# A minibinder on a tetratricopeptide repeat surface

The binder covers a largely helical surface of a tetratricopeptide repeat-containing protein from Bacteroidota, where aromatic side chains lie among polar and charged ones. It is a 66-residue minibinder with two helices along the interface.

Target: MKRFNQAWLLDPKNENAYWGYAAVYFSFNDINEASKQLDKGLLLNPNSSNILTDKATIYMVSYMNDHQINNLNKAIEVFNQSYKIDPSNQNTLFKLSASYFYKKDCSNAWKYYNECVKLGEQPITREYTEALKNQCKM

Starting binder: MLKEVKKAIKKNKKRLKKVKKELLKAVKEGASNVKEISDEVSDLIVAIGLLKFIKDDIEERAAAAQ

In silico complex, binder last:
Amino acid sequence: MKRFNQAWLLDPKNENAYWGYAAVYFSFNDINEASKQLDKGLLLNPNSSNILTDKATIYMVSYMNDHQINNLNKAIEVFNQSYKIDPSNQNTLFKLSASYFYKKDCSNAWKYYNECVKLGEQPITREYTEALKNQCKM
Amino acid sequence: MLKEVKKAIKKNKKRLKKVKKELLKAVKEGASNVKEISDEVSDLIVAIGLLKFIKDDIEERAAAAQ
Repeated sequence: MKRFNQAWLLDPKNENAYWGYAAVYFSFNDINEASKQLDKGLLLNPNSSNILTDKATIYMVSYMNDHQINNLNKAIEVFNQSYKIDPSNQNTLFKLSASYFYKKDCSNAWKYYNECVKLGEQPITREYTEALKNQCKM
Repeated sequence: MLKEVKKAIKKNKKRLKKVKKELLKAVKEGASNVKEISDEVSDLIVAIGLLKFIKDDIEERAAAAQ
């Protein structure tokens, strides 16, 4: 990580630099620094559905690690911000579905699942589809 | 279904370990595909967490039925 200040990574107009830093911090479970890097990306592009979805994903993964419901609720709040900006962002739709699945809210889990599959199967997996059918029977 | 979920966790963990190394290299070198690699890392972390949640729910249901 100590060589990340290469010239292209220091370009304040290069959104990819902040994604790279955030992803490295995230992969080492440094959630706070990952979030700070994504906030810098939001300064460049405040209405980025993709950056908002990535930030919400950090809260979602924090919930997966610490089981604190406040993290999951925060994730849903930020996913909803992304959804308002781009309701066709399949990554947002899938992760909203999964967040509600974690909450045992089958109605909303199916709602966002179905909206995602109308647009395309990615990023939904076979295992998730089977889990919805088995654990949230329609 | 439990067997397939456990297999998927193992497969995704192996892939994540490999892609993390690719991410570090890509960020260090300033590669143009950093975003694509970072998206895969994020996707794998989320997939593993979701699979673990599914696994735990299946095991809890099985234990309650005994």

All structures and binding outcomes here are computed predictions, not assay results. Each round edits the template, meaning the best design so far, and is judged against it.

## Met23, Ala29 and Gln45

If we introduce methionine in place of Leu23, alanine in place of Glu29 and glutamine in place of Ile45, predicted binding loosens. On the first helix, position 23 loses target Val24, while 29 has no steady partner. On the second, 45 loses target Ser27. A polar amide may suit target Phe26 and Val61 poorly, though no edit is isolated.

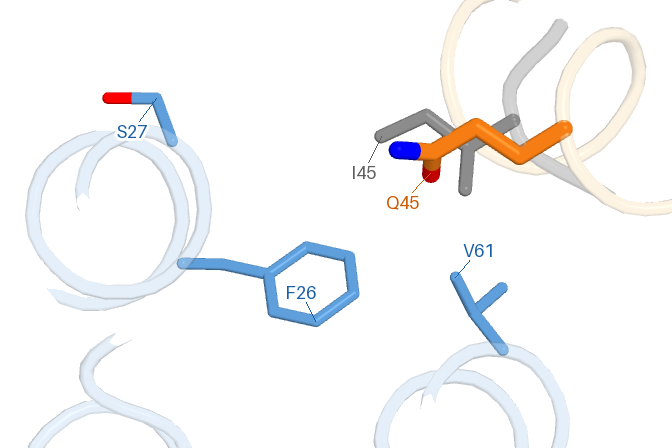
Glutamine (orange) in place of Ile45 (gray), with target Phe26, Ser27 and Val61 (blue). These views use one predicted model apiece and draw its polar contacts as dashes; the text goes by what most predictions agree on, which may be fewer bonds.

## Thr35, Gly39 and Met50

With threonine in place of Lys35, glycine in place of Asp39 and methionine in place of Leu50, binding is expected to decrease. Position 35 releases target Trp19, and 50 stops packing against target Phe101 and Tyr102. These second-helix losses, perhaps with glycine's flexibility, may outweigh removing a like charge near target Asp54.

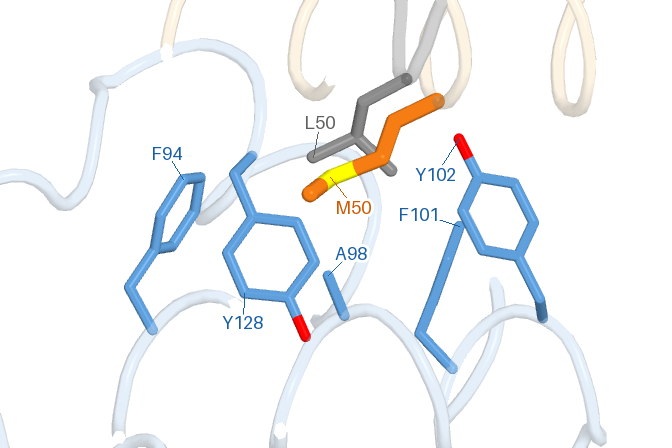
Methionine in place of Leu50, with target Phe94, Phe101 and Tyr102.

## Ser1

With serine in place of Met1, modelled binding is essentially unaffected. The binder's tip gives up packing on target Glu130 and Ala131, which therefore seems dispensable. The template stays.

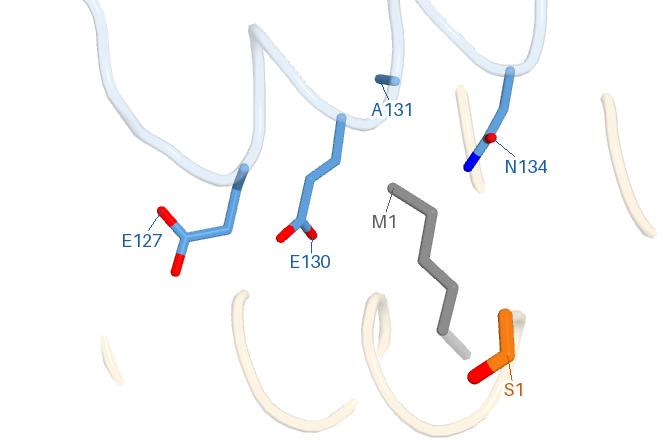
Serine in place of Met1, with target Glu130 and Ala131.

## His53

The prediction for histidine in place of Phe53: probably no real difference. Either ring lies against target Phe101 and Tyr102, although binder Ile54 loses target Phe101, and binder Asp57 loses its bonds to target Lys104 and Gln135. The template keeps phenylalanine.

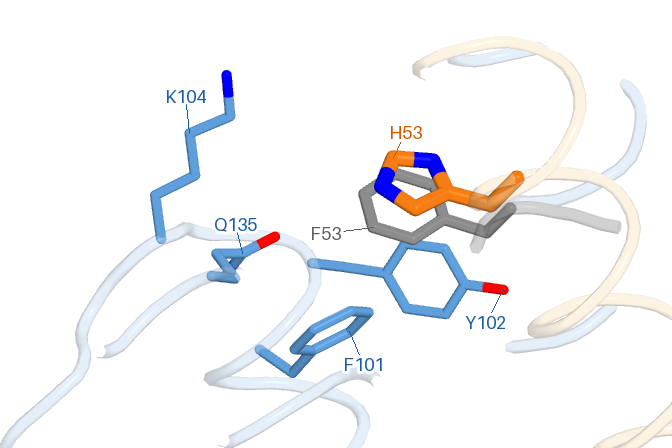
Histidine in place of Phe53, with target Phe101, Tyr102, Lys104 and Gln135.

## Leu28

In a word, the forecast for leucine in place of Lys28 is neutral. This first-helix lysine grazes target Phe4, whereas leucine hydrogen-bonds to target Gln6 through the backbone, which needs no particular side chain. The edit is dropped.

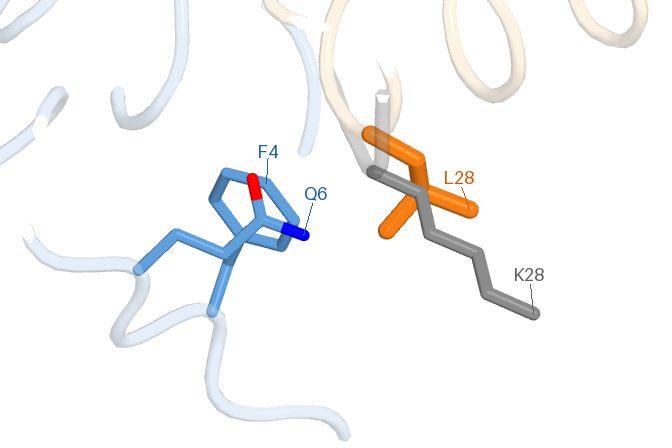
Leucine in place of Lys28, with target Phe4 and Gln6.

## Val1, Tyr35 and Tyr50

If we introduce valine in place of Met1 and tyrosine in place of both Lys35 and Leu50, predicted binding is far looser. The binder cannot be placed reliably, so its new contacts are unknown. Tyrosine may crowd the site Leu50 occupies among target Phe94, Ala98 and Tyr102, but that is conjecture.

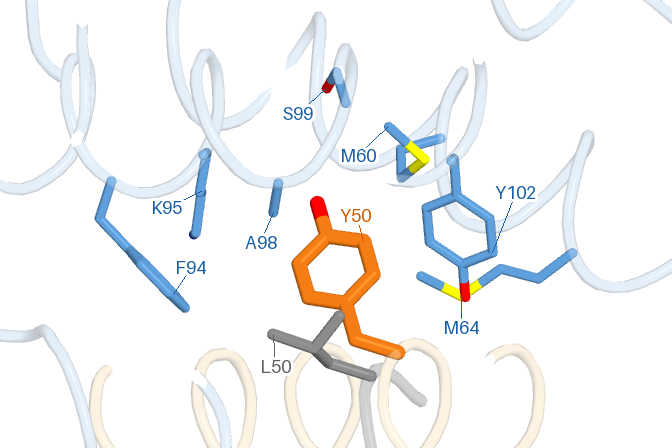
Tyrosine in place of Leu50, with target Phe94, Ala98 and Tyr102.

## Ile20, Ala38 and Ala50

Once isoleucine stands in place of Lys20 and alanine in place of both Ser38 and Leu50, binding is expected to fall. Position 20 loses its hydrogen bond to the backbone of target Ser27, and 38 still only brushes the surface. Ala50 no longer packs against target Phe94, Ala98 or Tyr102. Either loss could matter.

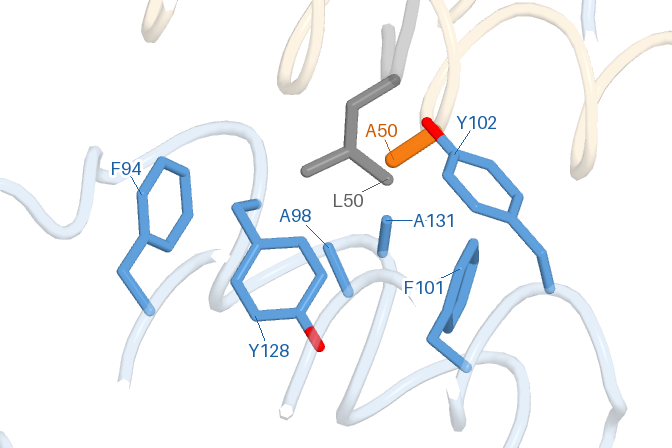
Alanine in place of Leu50, with target Phe94, Phe101 and Tyr128.

## Thr46, Ala53 and Pro57

With threonine in place of Val46, alanine in place of Phe53 and proline in place of Asp57, computed binding is far worse. No trustworthy arrangement emerges. Proline may disrupt the second helix, alanine removes the ring that meets target Phe101 and Tyr102, and threonine adds polarity near target Met60 and Phe94. Their effects cannot be separated.

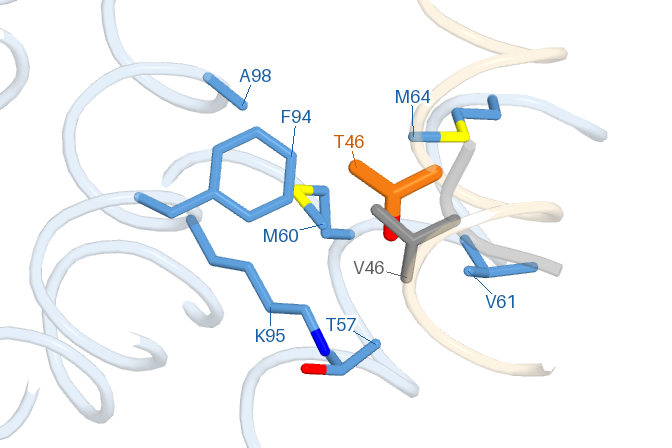
Threonine in place of Val46, with target Met60, Phe94 and Lys95.

## Ile38

The prediction for isoleucine in place of Ser38: probably a gain in affinity. Serine skims target Trp19 and Ala23, whereas isoleucine packs against both and against target Gly20, plausibly filling a nonpolar gap. Next door, binder Asp39 leaves the like charge of target Asp54 and hydrogen-bonds to target Asn91. This design becomes the template.

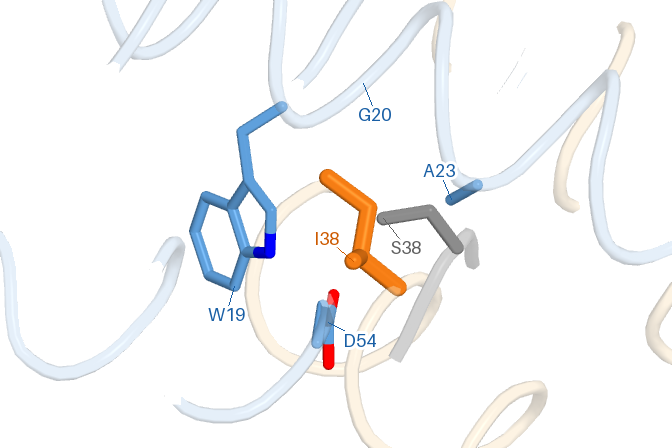
Isoleucine in place of Ser38, with target Trp19, Gly20 and Ala23.

## Asn28, Ser31 and Val54

For asparagine in place of Lys28, serine in place of Ala31 and valine in place of Ile54, the one-word forecast is neutral. Asn28 engages target Phe4 and Asn5, loop position 31 remains unpartnered, and the shorter Val54 withdraws from target Phe101. Gains and losses may cancel, and the template stands.

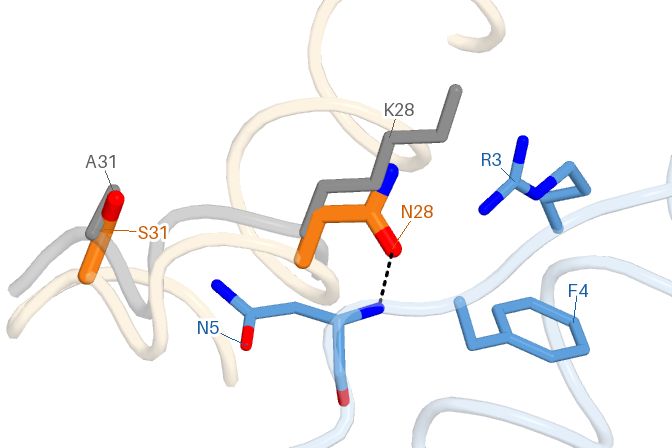
Asparagine in place of Lys28 and serine in place of Ala31, with target Phe4 and Asn5.

## Gln30

If we introduce glutamine in place of Gly30, predicted binding holds steady. The loop glycine grazes target Gln6, while glutamine rests on target Trp8 without evident benefit. Glycine stays.

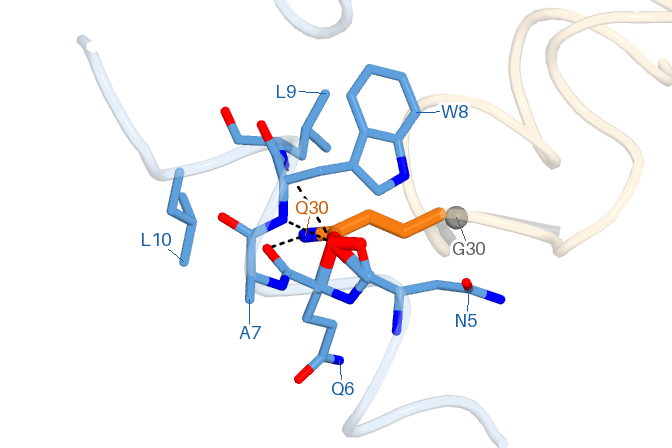
Glutamine in place of Gly30, with target Gln6 and Trp8.

## Val50

Once valine stands in place of Leu50, binding is expected to stay level. Valine keeps target Tyr102 and Tyr128 but loses target Phe94, Ala98 and Phe101. This tolerance cautions against blaming position 50 alone for the earlier combined losses. The template retains leucine.

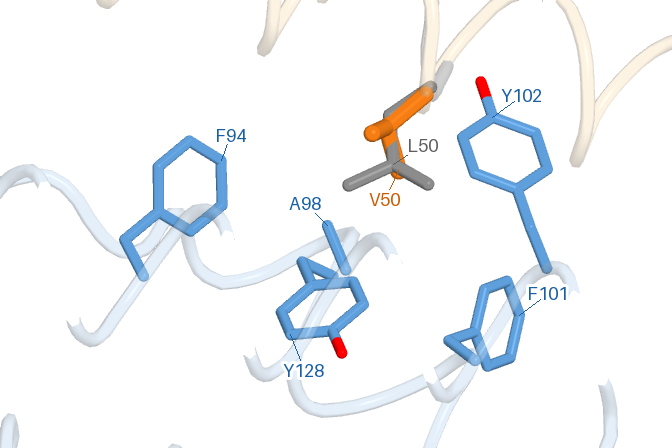
Valine in place of Leu50, with target Phe94, Tyr102 and Tyr128.

## Leu42

With leucine in place of Ser42, modelled binding is worse. This second-helix serine hydrogen-bonds to target Asp54 and Lys95. Leucine instead presses against target Phe26, Asp54 and Thr57, probably covering a charge it cannot satisfy. The first helix also loses contacts with target Val24 and Ser27.

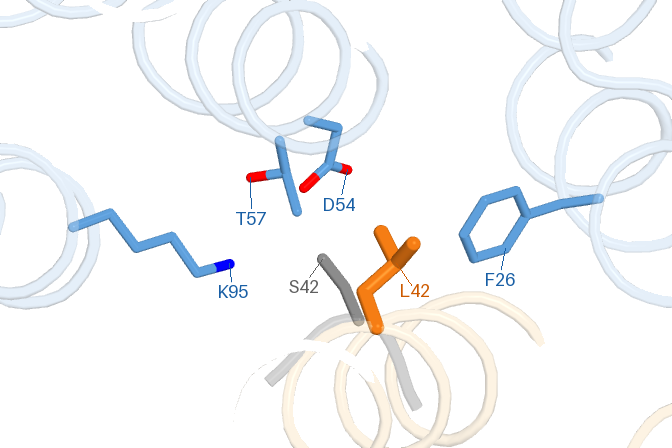
Leucine in place of Ser42, with target Asp54 and Lys95.

## His53 alongside Ile38

The prediction for histidine in place of Phe53, now on the Ile38 template: probably a gain in affinity. The ring still meets target Phe101 and Tyr102, while hydrogen bonds elsewhere to target Tyr102 and Gln135 disappear, so the contacts do not explain the gain. An edit's value can apparently depend on its background. Histidine joins the template.

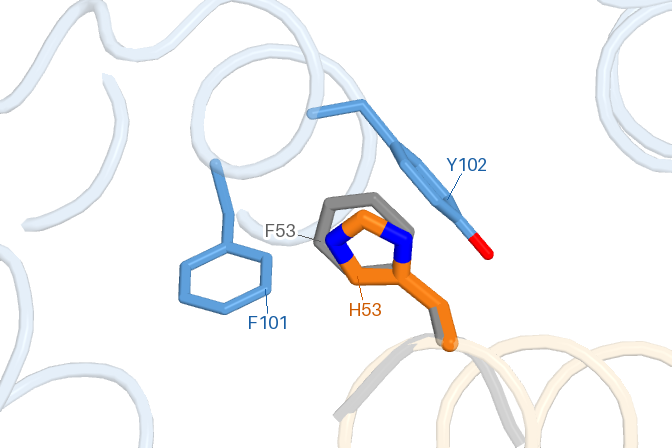
Histidine in place of Phe53, with target Phe101 and Tyr102.

## Asp20, Ala38 and Glu54

In brief, the forecast for aspartate in place of Lys20, alanine in place of Ile38 and glutamate in place of Ile54 is far worse. The binder sits differently: position 20 leaves target Ser27 and Phe28, and 38 leaves the target's Trp19 patch. Glu54 trades target Ala131 for target Thr57 and a salt bridge to target Lys95, seemingly poor compensation.

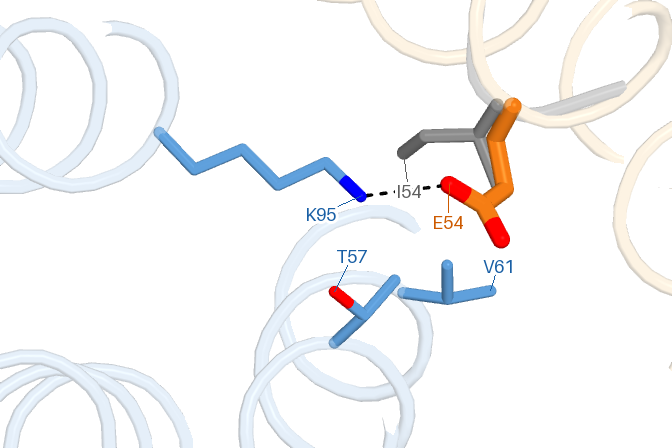
Glutamate in place of Ile54, with target Thr57 and Lys95 and the old binder overlaid on the new pose.

## Asn43, Ile57 and Glu61

If we introduce asparagine in place of Asp43, isoleucine in place of Asp57 and glutamate in place of Arg61, predicted binding tightens. Position 43 exchanges a salt bridge with target Lys95 for hydrogen bonds to it and target Asn91. Two unengaged positions farther along the helix find partners: Ile57 lies against target Phe101 and Gln135, and Glu61 hydrogen-bonds to that glutamine. The longer interface may help, and all three edits enter the template with shared credit.

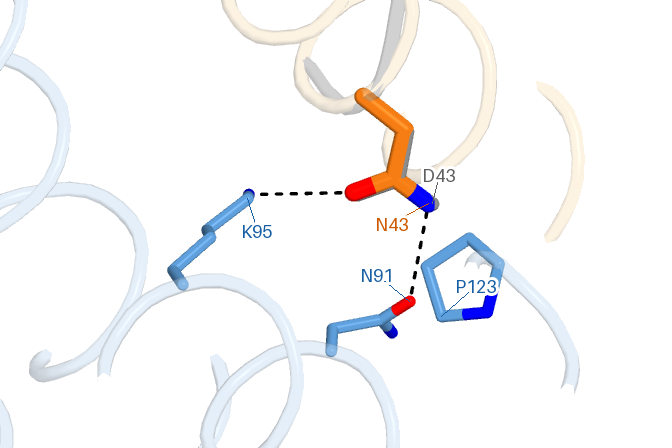
Asparagine in place of Asp43, with target Asn91, Lys95 and Pro123.

## Asp4

Once aspartate stands in place of Glu4, binding is expected to stay level. A glancing first-helix contact with target Arg126 becomes a salt bridge, perhaps too exposed to water to add much. Glutamate stays.

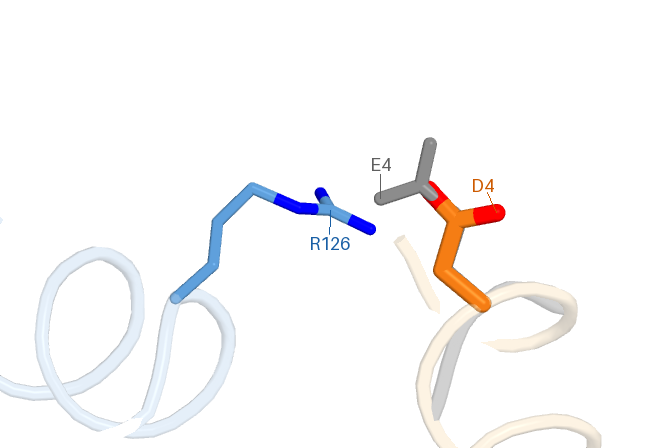
Aspartate in place of Glu4, with target Arg126.

## Thr24, Asn39 and Thr47

With threonine in place of both Leu24 and Ala47 and asparagine in place of Asp39, computed binding is better. Thr24 eases off target Val24, while Thr47 newly brushes target Phe94, Pro123 and Thr125. Asn39 keeps target Trp19 and packs against target Asn91 instead of hydrogen-bonding. Elsewhere, binder Val5 gains target Glu127, and binder Ile54 gains target Tyr128. No single contact clearly explains the result. All three edits are kept.

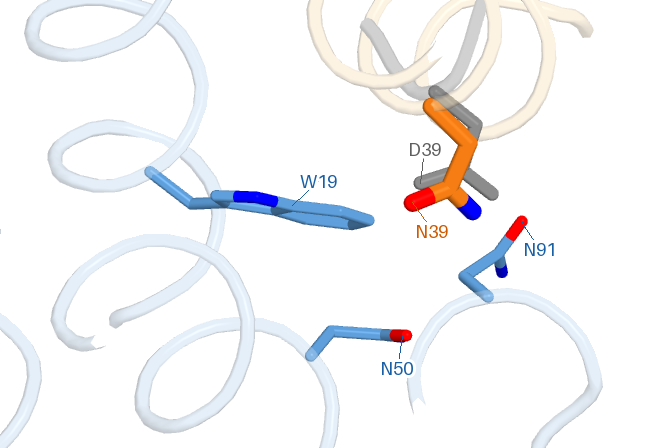
Asparagine in place of Asp39, with target Trp19, Asn50 and Asn91.

## The assembled edits

The best design carries Thr24, Ile38, Asn39, Asn43, Thr47, His53, Ile57 and Glu61. It is predicted to bind far better than the start, through a confidently modelled interface.

Final binder: MLKEVKKAIKKNKKRLKKVKKELTKAVKEGASNVKEIINEVSNLIVTIGLLKHIKDIIEEEAAAAQ

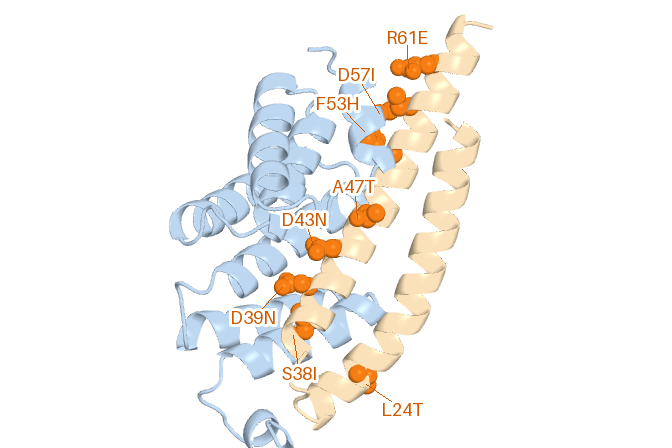
The whole complex, with the target pale blue, the binder pale orange and edited side chains as orange spheres.

## What this target wants

The predictions favor an interface carried mainly by the binder's second helix. The clearest preferences are a nonpolar side chain such as isoleucine at 38, against target Trp19, Gly20 and Ala23, and a small hydrogen-bonding one at 42, meeting target Asp54 and Lys95. Neutral amides at 39 and 43 appear to suit target Asn91, though they are tested only in combinations.

Around target Phe94, Phe101, Tyr102 and Tyr128, the favored binder offers aliphatic residues at 46, 50, 54 and 57, with leucine or valine serving at 50. It has a ring at 53, preferably histidine once Ile38 is present, and a hydrogen-bond partner for target Gln135 at 61. On the first helix it retains Lys20 and Leu23, while edits at the tip and around the connecting loop change little.

The predictions argue against leucine at 42, and against combinations that strip side chains from several contact points, put charge at 54, or bring tyrosine to 50 or proline to 57.